An arginine on a helix near the start of the target stands out at this site: a long, positively charged side chain among mostly greasy neighbors. The target is a polymerase nucleotidyl transferase domain-containing protein from unclassified Betaproteobacteria, and the binder is a nanobody. The structures and the binding effects described here were all predicted by computer; none was measured.

Target sequence: MATDIVPIIAKMVRRIVRSCSPEKVILFGSHATGRADSDSDVDLLVVMKAVKSKARQEVALRMALRDFAIPKDIVVTTAEEFEWRKNVAGTIERPADRYGQVLYEKG

Starting nanobody sequence: QVQLVESGGGLVQPGGSLRLSCAASRSISSFWDMGWYRQAPGKERESVASHYFDGTTSYADSVKGRFTISRDNAKNTVYLQMNSLKPEDTAVYYCTTLDKSTFQRSWGQGTQVTVSS

Backbone model:
């Protein structure tokens, strides 16, 4: 029997929200498009109002989620960068905006 | 595929209350979330309140303490109780759901809420 990934994603999203109070968490990649297999990463874009260092924030989030035994990829962006990068080819933000699914949004 | 039917909108004076309902054509157990967005004239659509499948809720800062989202699983319906309404709450309110297995989002046709004296 395959493990239901939805409860795991829900717990990950709740922990991200508690850890950094993001504006938005977006699922993108194969899980968002229904093309995931058992080896596919859970790809999450974390949109924050502000961040001093994206790399440090990404490391902090990966550490906070390390106990979840599933493959995952955590990318951090800011709300300002998301708004213009979503219109630029080659960015993570563009496919996340076009084909991703918002799993959490602060009001 | 998923049909969402909103009701409960209308015209109300400032300080008044309305209760919005959204009935879904499928079981609530199949959804990651059910919630409400709104769009005022000339503005972009914005999130108002969401009820996630694990019972967690979230609210826009502008409505916290005034609006309450709830669910009736037996009726496949989500409610938005809107109290202490202000003119700036005037908008078309859209119900939305995210399918748990496909991650496809569905939207209702919207219901108008107008807060005016």
């Amino acid at each position: 029997m395959a493990t239901d990934i939805v409860p795991i994603i829900a717990k990950m999203v709740r922990r991200i929200v508690r850890s950094c109070s993001p504006e938005k968490v977006i699922l993108f990649g194969s899980h968002a498009t229904g093309r995931a297999d058992s080896d596919s990463d859970v790809d999450l874009l974390v949109v924050m109002k502000a961040v001093k260092s994206k790399a440090r924030q990404e490391v902090a989030l990966r550490m906070a989620l390390r106990d979840f035994a599933i493959p995952k990829d955590i990318v951090v962006t800011t709300a300002e960068e998301f708004e213009w990068r979503k219109n630029v080819a080659g960015t993570i933000e563009r496919p996340a905006d076009r084909y991703g699914q918002v799993l959490y949004e602060k009001g | 595929q998923v049909q969402l039917v909103e009701s409960g909108g209308g015209l109300v004076q400032p300080g008044g209350s309305l209760r919005l309902s959204c009935a879904a054509s499928r079981s609530i157990s199949s959804f990651w979330d059910m919630g409400w967005y709104r769009q005022a004239p000339g503005k972009e659509r914005e999130s108002v309140a969401s009820h996630y499948f694990d019972g967690t809720t979230s609210y826009a800062d502008s409505v916290k303490g005034r609006f309450t989202i709830s669910r009736d699983n037996a009726k496949n319906t989500v409610y938005l109780q809107m109290n202490s309404l202000k003119p700036e709450d005037t908008a078309v309110y859209y119900c939305t759901t995210l399918d748990k297995s496909t991650f496809q989002r569905s939207w209702g046709q919207g219901t108008q809420v107008t807060v005016s004296s």

Residues are numbered sequentially along each chain as shown. The arginine is the target's Arg14. Val6, Ile9 and Ala10 on the same helix, with Leu27 and Leu103 on neighboring strands, form a hydrophobic patch. Beside it runs the stretch from Gln101 to Gly107, whose backbone can also form hydrogen bonds. Each variant below was compared with the parent sequence, meaning the best design up to that point.

Variant 1: T56Y

The mutation fell in CDR2 of the nanobody, where Thr56 had no steady contact with the target. The variant was expected to be a stronger binder than the starting design, and it became the parent sequence. In the model, Tyr56 packed against the target's Tyr104. A likely reason is size: an aromatic ring offers far more contact surface than threonine's small side chain.

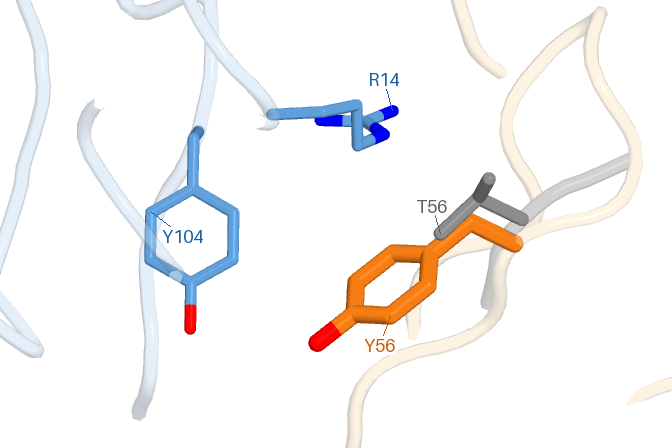
Close-up of T56Y with the target's Arg14 and Tyr104; the old side chain is gray, the new one orange and the target's residues blue. These views use one predicted model apiece and draw its polar contacts as dashes; a bond that most other predictions lack is treated as absent in the text.

Variant 2: D54G

Asp54, also in CDR2, formed a salt bridge with the target's Arg14. Replacing it with glycine was expected to reduce affinity greatly, so the parent sequence was kept. The model did not settle on a reliable placement for the variant. Glycine has no side chain and cannot answer the arginine's charge, which probably accounts for much of the predicted loss.

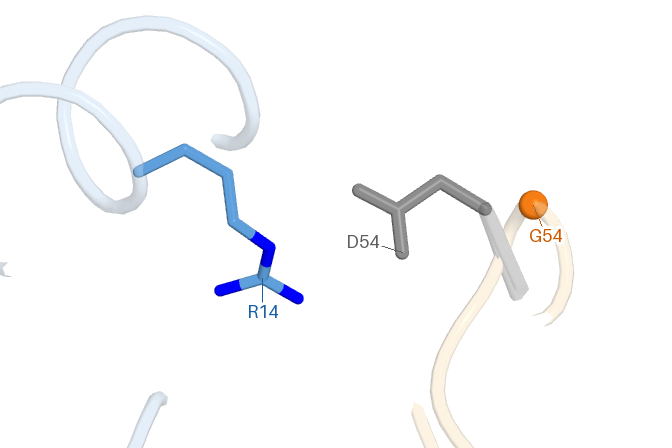
Close-up of D54G, laid onto the earlier design's pose, with the target's Arg14.

Variant 3: F103I

Phe103, in CDR3, packed against the target's Leu27, Gln101 and Leu103, while its backbone hydrogen-bonded to Gln101. With isoleucine there, predicted affinity was essentially unchanged, and the parent sequence stayed in place. Ile103 kept the backbone hydrogen bond and the contact with Gln101, and touched Ala32 instead of the two leucines. Isoleucine is also hydrophobic, which may be why the swap was tolerated.

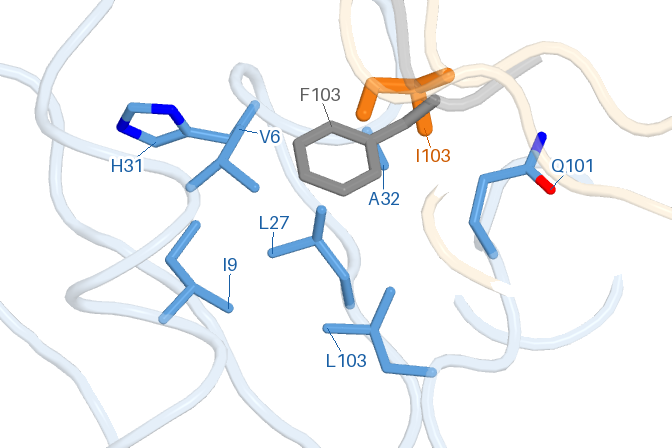
Close-up of F103I with target residues including Leu27, Ala32, Gln101 and Leu103.

Variant 4: F103S

The same Phe103, with the same contacts to Leu27, Gln101 and Leu103, was changed to serine. This variant was expected to be a much weaker binder and was not carried forward. No dependable pose emerged, so there are no new contacts to read. Serine is small and polar, and probably could not replace the phenylalanine's hydrophobic contact.

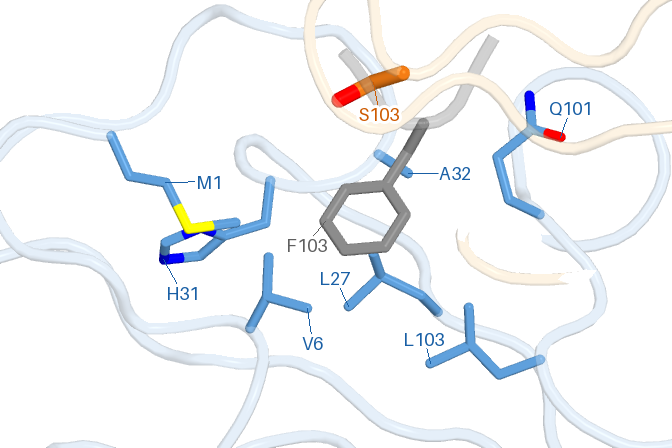
Close-up of F103S, laid onto the earlier design's pose, with target residues including Leu27, Gln101 and Leu103.

Variant 5: L98Q

Leu98, in CDR3, packed against the target's Gln101. Its mutation to glutamine was expected to enhance affinity, and the variant became the new parent sequence. Gln98 made a hydrogen bond to the backbone of Val102, something leucine's side chain cannot do. Elsewhere, the binder's Tyr52 gained a contact with Arg14, while the backbone hydrogen bond from Phe103 to Gln101 and the one from Arg105 to the backbone of Val102 disappeared. The new polar contact may have outweighed those losses.

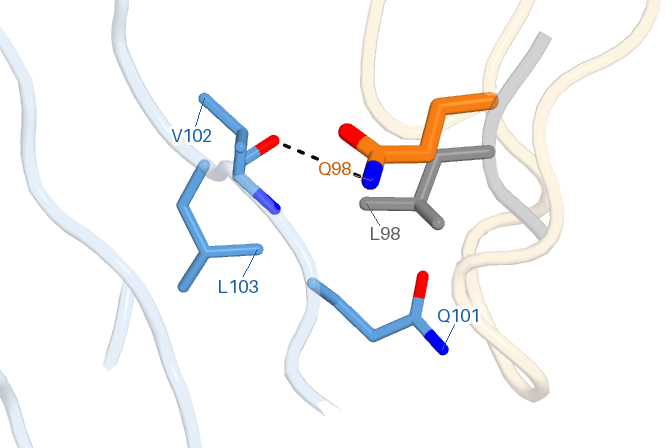
Close-up of L98Q with the target's Gln101, Val102 and Leu103.

Variant 6: W32L/Y56Q/F103Q

Three positions changed together. Trp32, in CDR1, packed against the target's Val6, Ile9, Ala10 and Leu103 and hydrogen-bonded to the backbone of Leu103. Tyr56 packed on Arg14, and Phe103 on Leu27, Gln101 and Leu103. The variant was expected to be a far weaker binder, leaving the parent sequence as it was. The prediction gave no trustworthy arrangement. All three aromatic rings were lost at once, which plausibly hurt, but the blame cannot be divided among the mutations.

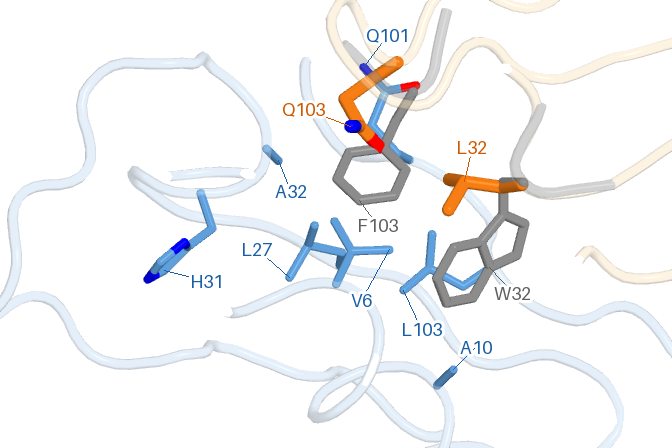
Close-up of W32L and F103Q, laid onto the earlier design's pose, with target residues including Val6, Ala10, Leu27 and Leu103.

Variant 7: W32Y

Trp32 was changed alone, starting from its contacts with Val6, Ile9, Ala10 and Leu103 and its hydrogen bond to the backbone of Leu103. The tyrosine variant was expected to enhance affinity and replaced the parent sequence. Tyr32 still packed on Val6, Ala10 and Leu103, but lost Ile9 and the hydrogen bond. Nearby, the binder's Phe53 gained a contact with Pro7. The ring was kept in a smaller form, yet these contacts alone do not explain the predicted gain.

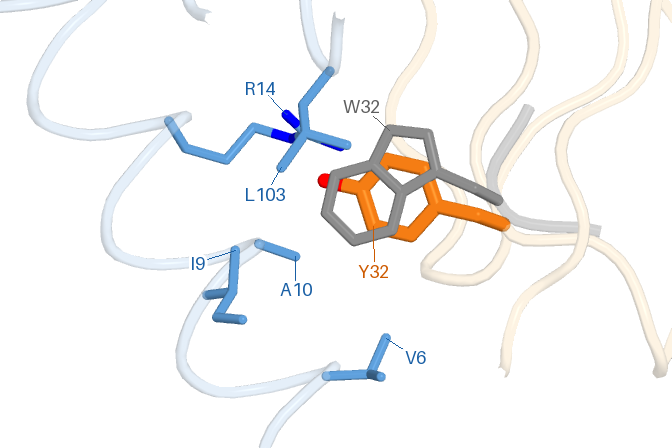
Close-up of W32Y with the target's Val6, Ile9, Ala10, Arg14 and Leu103.

Variant 8: Y32D/F53W/Y56K

Tyr32 packed on the target's Val6, Ala10 and Leu103; Phe53, in CDR2, on Val6, Pro7 and Ala10; and Tyr56 on Arg14. With all three changed, affinity was expected to fall sharply, and the parent sequence remained. The model could not place this variant with confidence. Aspartate brings a charge to a greasy patch and lysine a positive charge close to Arg14, both plausible problems, though the separate effects remain unknown.

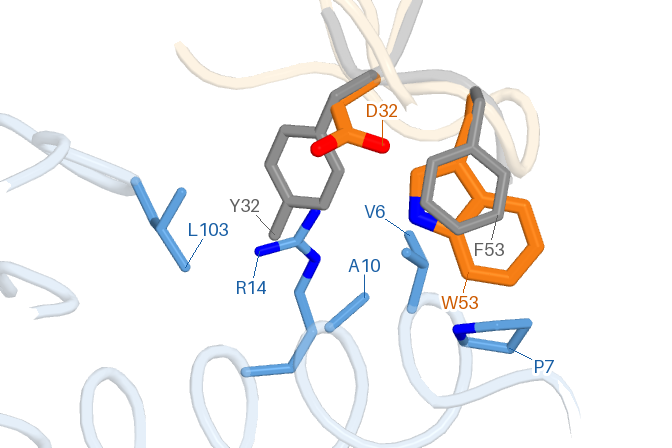
Close-up of Y32D and F53W, laid onto the earlier design's pose, with the target's Val6, Pro7, Ala10, Arg14 and Leu103.

Variant 9: F53Y

Here Phe53, which touched Val6, Pro7 and Ala10 on the target, was changed by itself. The variant was expected to be a weaker binder, so it was set aside. Tyr53 kept Val6 and Ala10 but lost Pro7, while the binder's Phe103 picked up Ile9. Tyrosine's added hydroxyl is polar and may have suited this hydrophobic spot less well in this particular parent sequence.

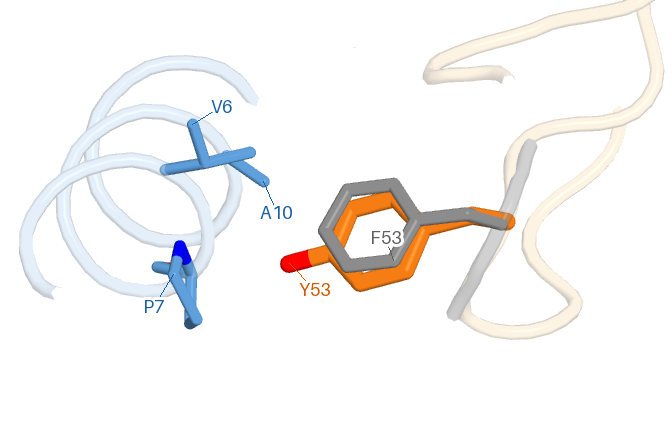
Close-up of F53Y with the target's Val6, Pro7 and Ala10.

Variant 10: Y56S

Tyr56 packed against the target's Arg14, and this mutation replaced it with serine. A much weaker binder was expected, and the parent sequence did not change. No pose could be relied on. Serine lacks the ring and most of the surface that had covered the arginine, a likely cause of the predicted drop.

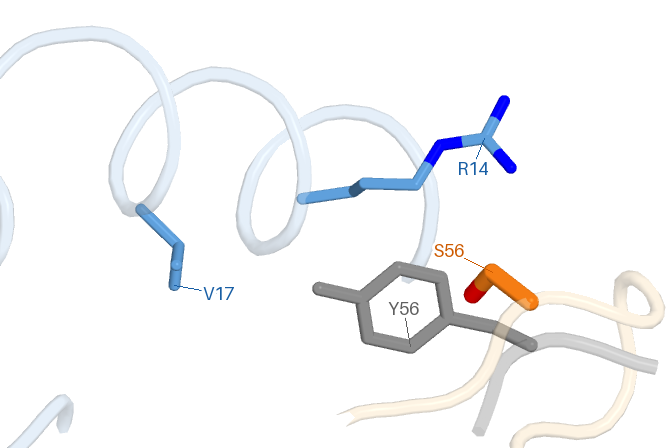
Close-up of Y56S with the target's Arg14 and Val17.

Variant 11: F103H

In the current parent sequence, Phe103 packed on the target's Val6, Leu27, Gln101 and Leu103. Changing it to histidine was expected to reduce affinity, and the variant was not kept. The modelled nanobody moved to a different place on the target, where His103 hydrogen-bonded to Glu58 and Asp73 and also packed on them and Val75. Histidine is more polar than phenylalanine, so it was probably a poorer match for the original hydrophobic patch.

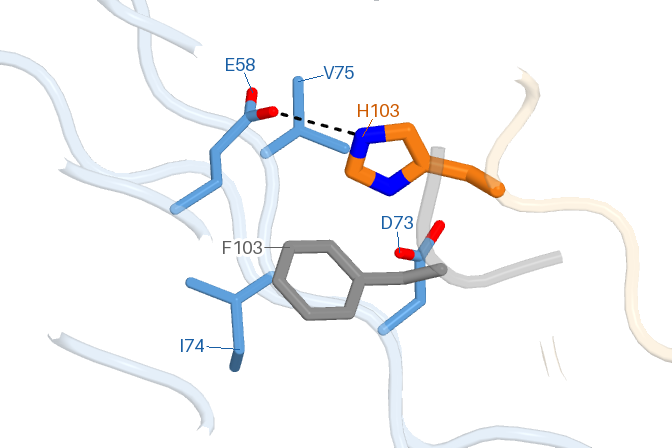
Close-up of F103H, with the old binder laid onto the new pose, and the target's Glu58, Asp73, Ile74 and Val75.

Variant 12: Y56R

Tyr56, still resting on the target's Arg14, was changed to arginine. The predicted loss of affinity was large, and the parent sequence stood. Again the model offered no convincing pose. Two positive side chains facing each other would be expected to repel, and the aromatic ring was gone as well.

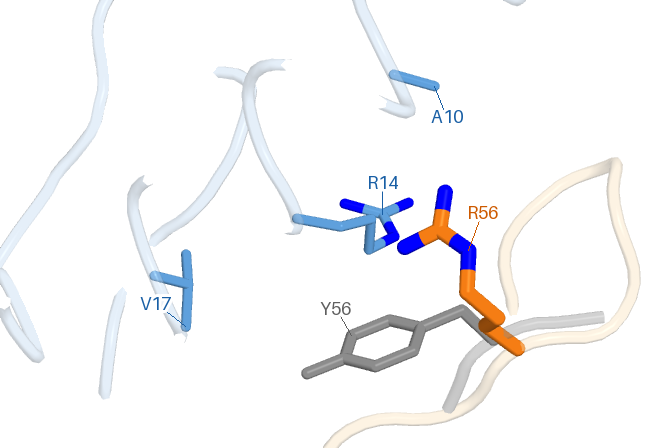
Close-up of Y56R, laid onto the earlier design's pose, with the target's Ala10, Arg14 and Val17.

Variant 13: D33S/F53Y/R105K

Asp33, in CDR1, had no steady contact with the target. Phe53 packed on Val6, Pro7 and Ala10, and Arg105, in CDR3, only grazed Val102. Together the three mutations were expected to give a stronger binder, which became the parent sequence. Ser33 and Lys105 made no steady contacts, and Tyr53 kept only Ala10. Other binder residues shifted: Tyr32 lost Val6 but gained a hydrogen bond to the backbone of Leu103, Ser47 packed on Gly107 and hydrogen-bonded to its backbone, and Ala60 let go of Gly107. F53Y alone had been predicted to weaken binding, so the benefit depended on its companions, but which one mattered was not isolated.

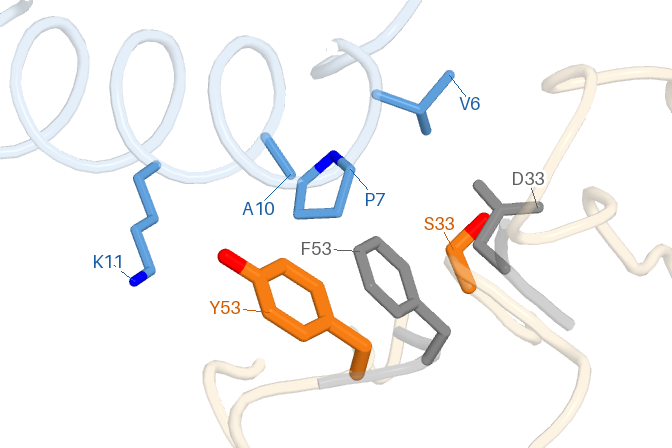
Close-up of D33S and F53Y with the target's Val6, Pro7, Ala10 and Lys11.

Variant 14: Y32W

Tyr32 now packed on the target's Ala10 and Leu103 and hydrogen-bonded to the backbone of Leu103. Restoring tryptophan was expected to reduce affinity, and the parent sequence was retained. Trp32 kept those contacts and added Val6 and Ile9; the binder's Tyr53 and Lys100 also reached Val6. However, Tyr56 lost Val17, and Phe103 lost Val6 and Ile9. The bulkier ring may have gained its contacts at its neighbors' expense.

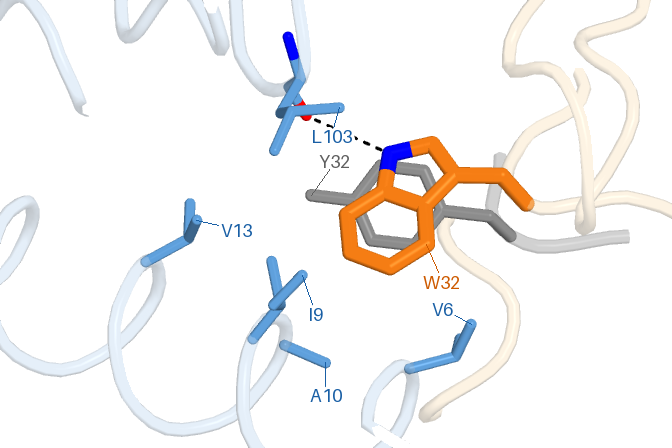
Close-up of Y32W with the target's Val6, Ile9, Ala10, Val13 and Leu103.

Variant 15: Y52R

Tyr52, in CDR2, packed on the target's Arg14 and Tyr104 and hydrogen-bonded to the backbone of Glu105. The arginine variant was expected to be a far weaker binder and went no further. Its model sat elsewhere on the target, with Arg52 in salt bridges to Glu58 and Asp73, hydrogen-bonded to the backbone of Ile74, and close to the like charge of Arg62. A positive charge was probably unwelcome beside Arg14 at the original site.

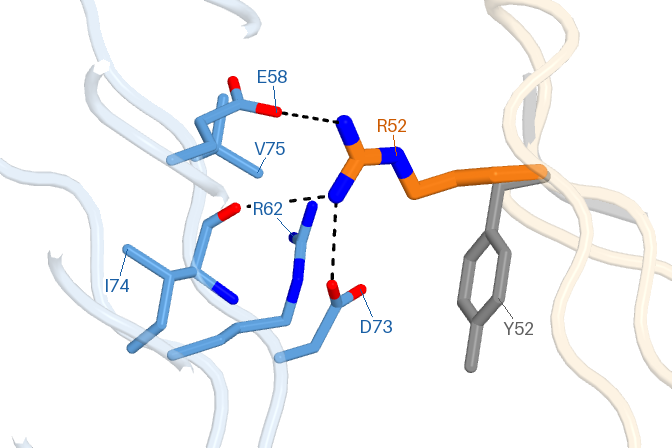
Close-up of Y52R, with the old binder laid onto the new pose, and the target's Glu58, Arg62, Asp73, Ile74 and Val75.

Variant 16: F103D

By this stage Phe103 packed on five target residues: Val6, Ile9, Leu27, Gln101 and Leu103. Its mutation to aspartate was expected to cut affinity severely, and the parent sequence was unchanged. No firm pose was found. A negative charge is a poor replacement for an aromatic ring among hydrophobic side chains, the likeliest reason for the result.

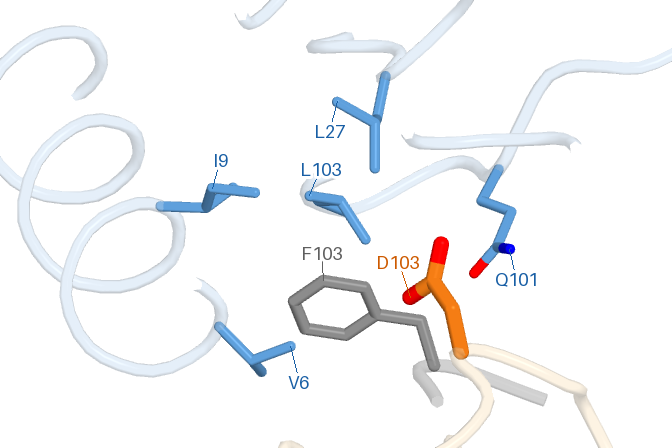
Close-up of F103D, laid onto the earlier design's pose, with the target's Val6, Ile9, Leu27, Gln101 and Leu103.

Variant 17: S58N

Ser58, in CDR2, packed on and hydrogen-bonded to the target's Tyr104, and also hydrogen-bonded to the backbone of Gly107. With asparagine, the variant was expected to be a much weaker binder, and it was not adopted. Asn58 still packed on Tyr104, but its hydrogen bonds went to the backbone of Glu105 and Lys106. Ser47 lost its contacts with Gly107, and Ser50 lost a backbone hydrogen bond there. The larger side chain may have disturbed this close fit.

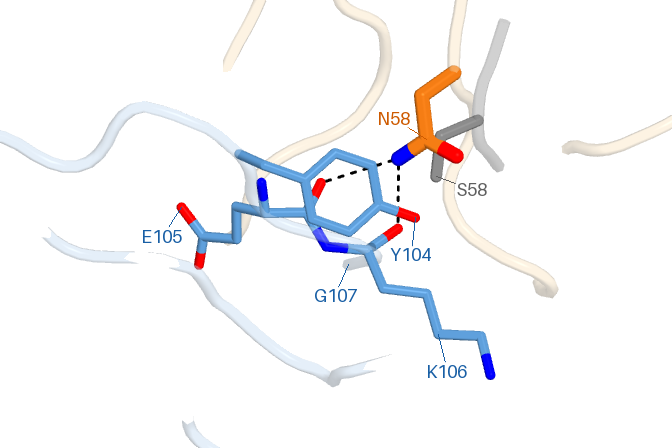
Close-up of S58N with the target's Tyr104, Glu105, Lys106 and Gly107.

The best design overall was therefore variant 13, D33S/F53Y/R105K, which also carried T56Y, L98Q and W32Y. It was predicted to bind far more strongly than the starting nanobody, with a confidently modelled interface.

Final nanobody sequence: QVQLVESGGGLVQPGGSLRLSCAASRSISSFYSMGWYRQAPGKERESVASHYYDGYTSYADSVKGRFTISRDNAKNTVYLQMNSLKPEDTAVYYCTTQDKSTFQKSWGQGTQVTVSS

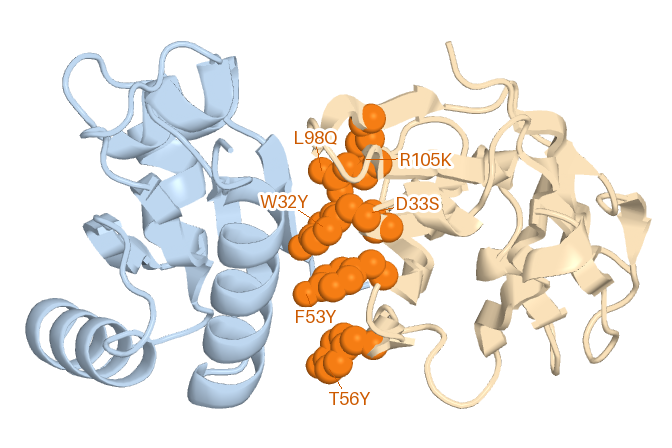
The whole final complex, with the target pale blue, the binder pale orange, and the side chains that differ from the start shown as orange spheres.

What this target wants from a binder

The predictions favored a hydrophobic side chain at binder position 103, against the patch of Val6, Ile9, Leu27 and Leu103. Phenylalanine served throughout, and isoleucine was about equal in an early parent sequence. Serine, histidine and aspartate were all predicted to be worse. At position 32, tyrosine was favored over tryptophan in both parent sequences where the two were compared.

Around the target's Arg14, the predictions favored Asp54 for its opposite charge and tyrosines at 52 and 56 for their aromatic surface. Arginine at either tyrosine position was strongly disfavored, as was serine at 56.

Along the strand from Gln101 to Gly107, small or polar side chains that reach the backbone were favored: Gln98 at Val102, and Ser58 at Gly107, where even asparagine was predicted to cost much affinity. Position 53 remains less certain, since tyrosine looked worse alone but was part of the best combination. The advice the predictions support is to keep position 103 greasy, keep added positive charge away from Arg14, and leave the close fit at Gly107 undisturbed.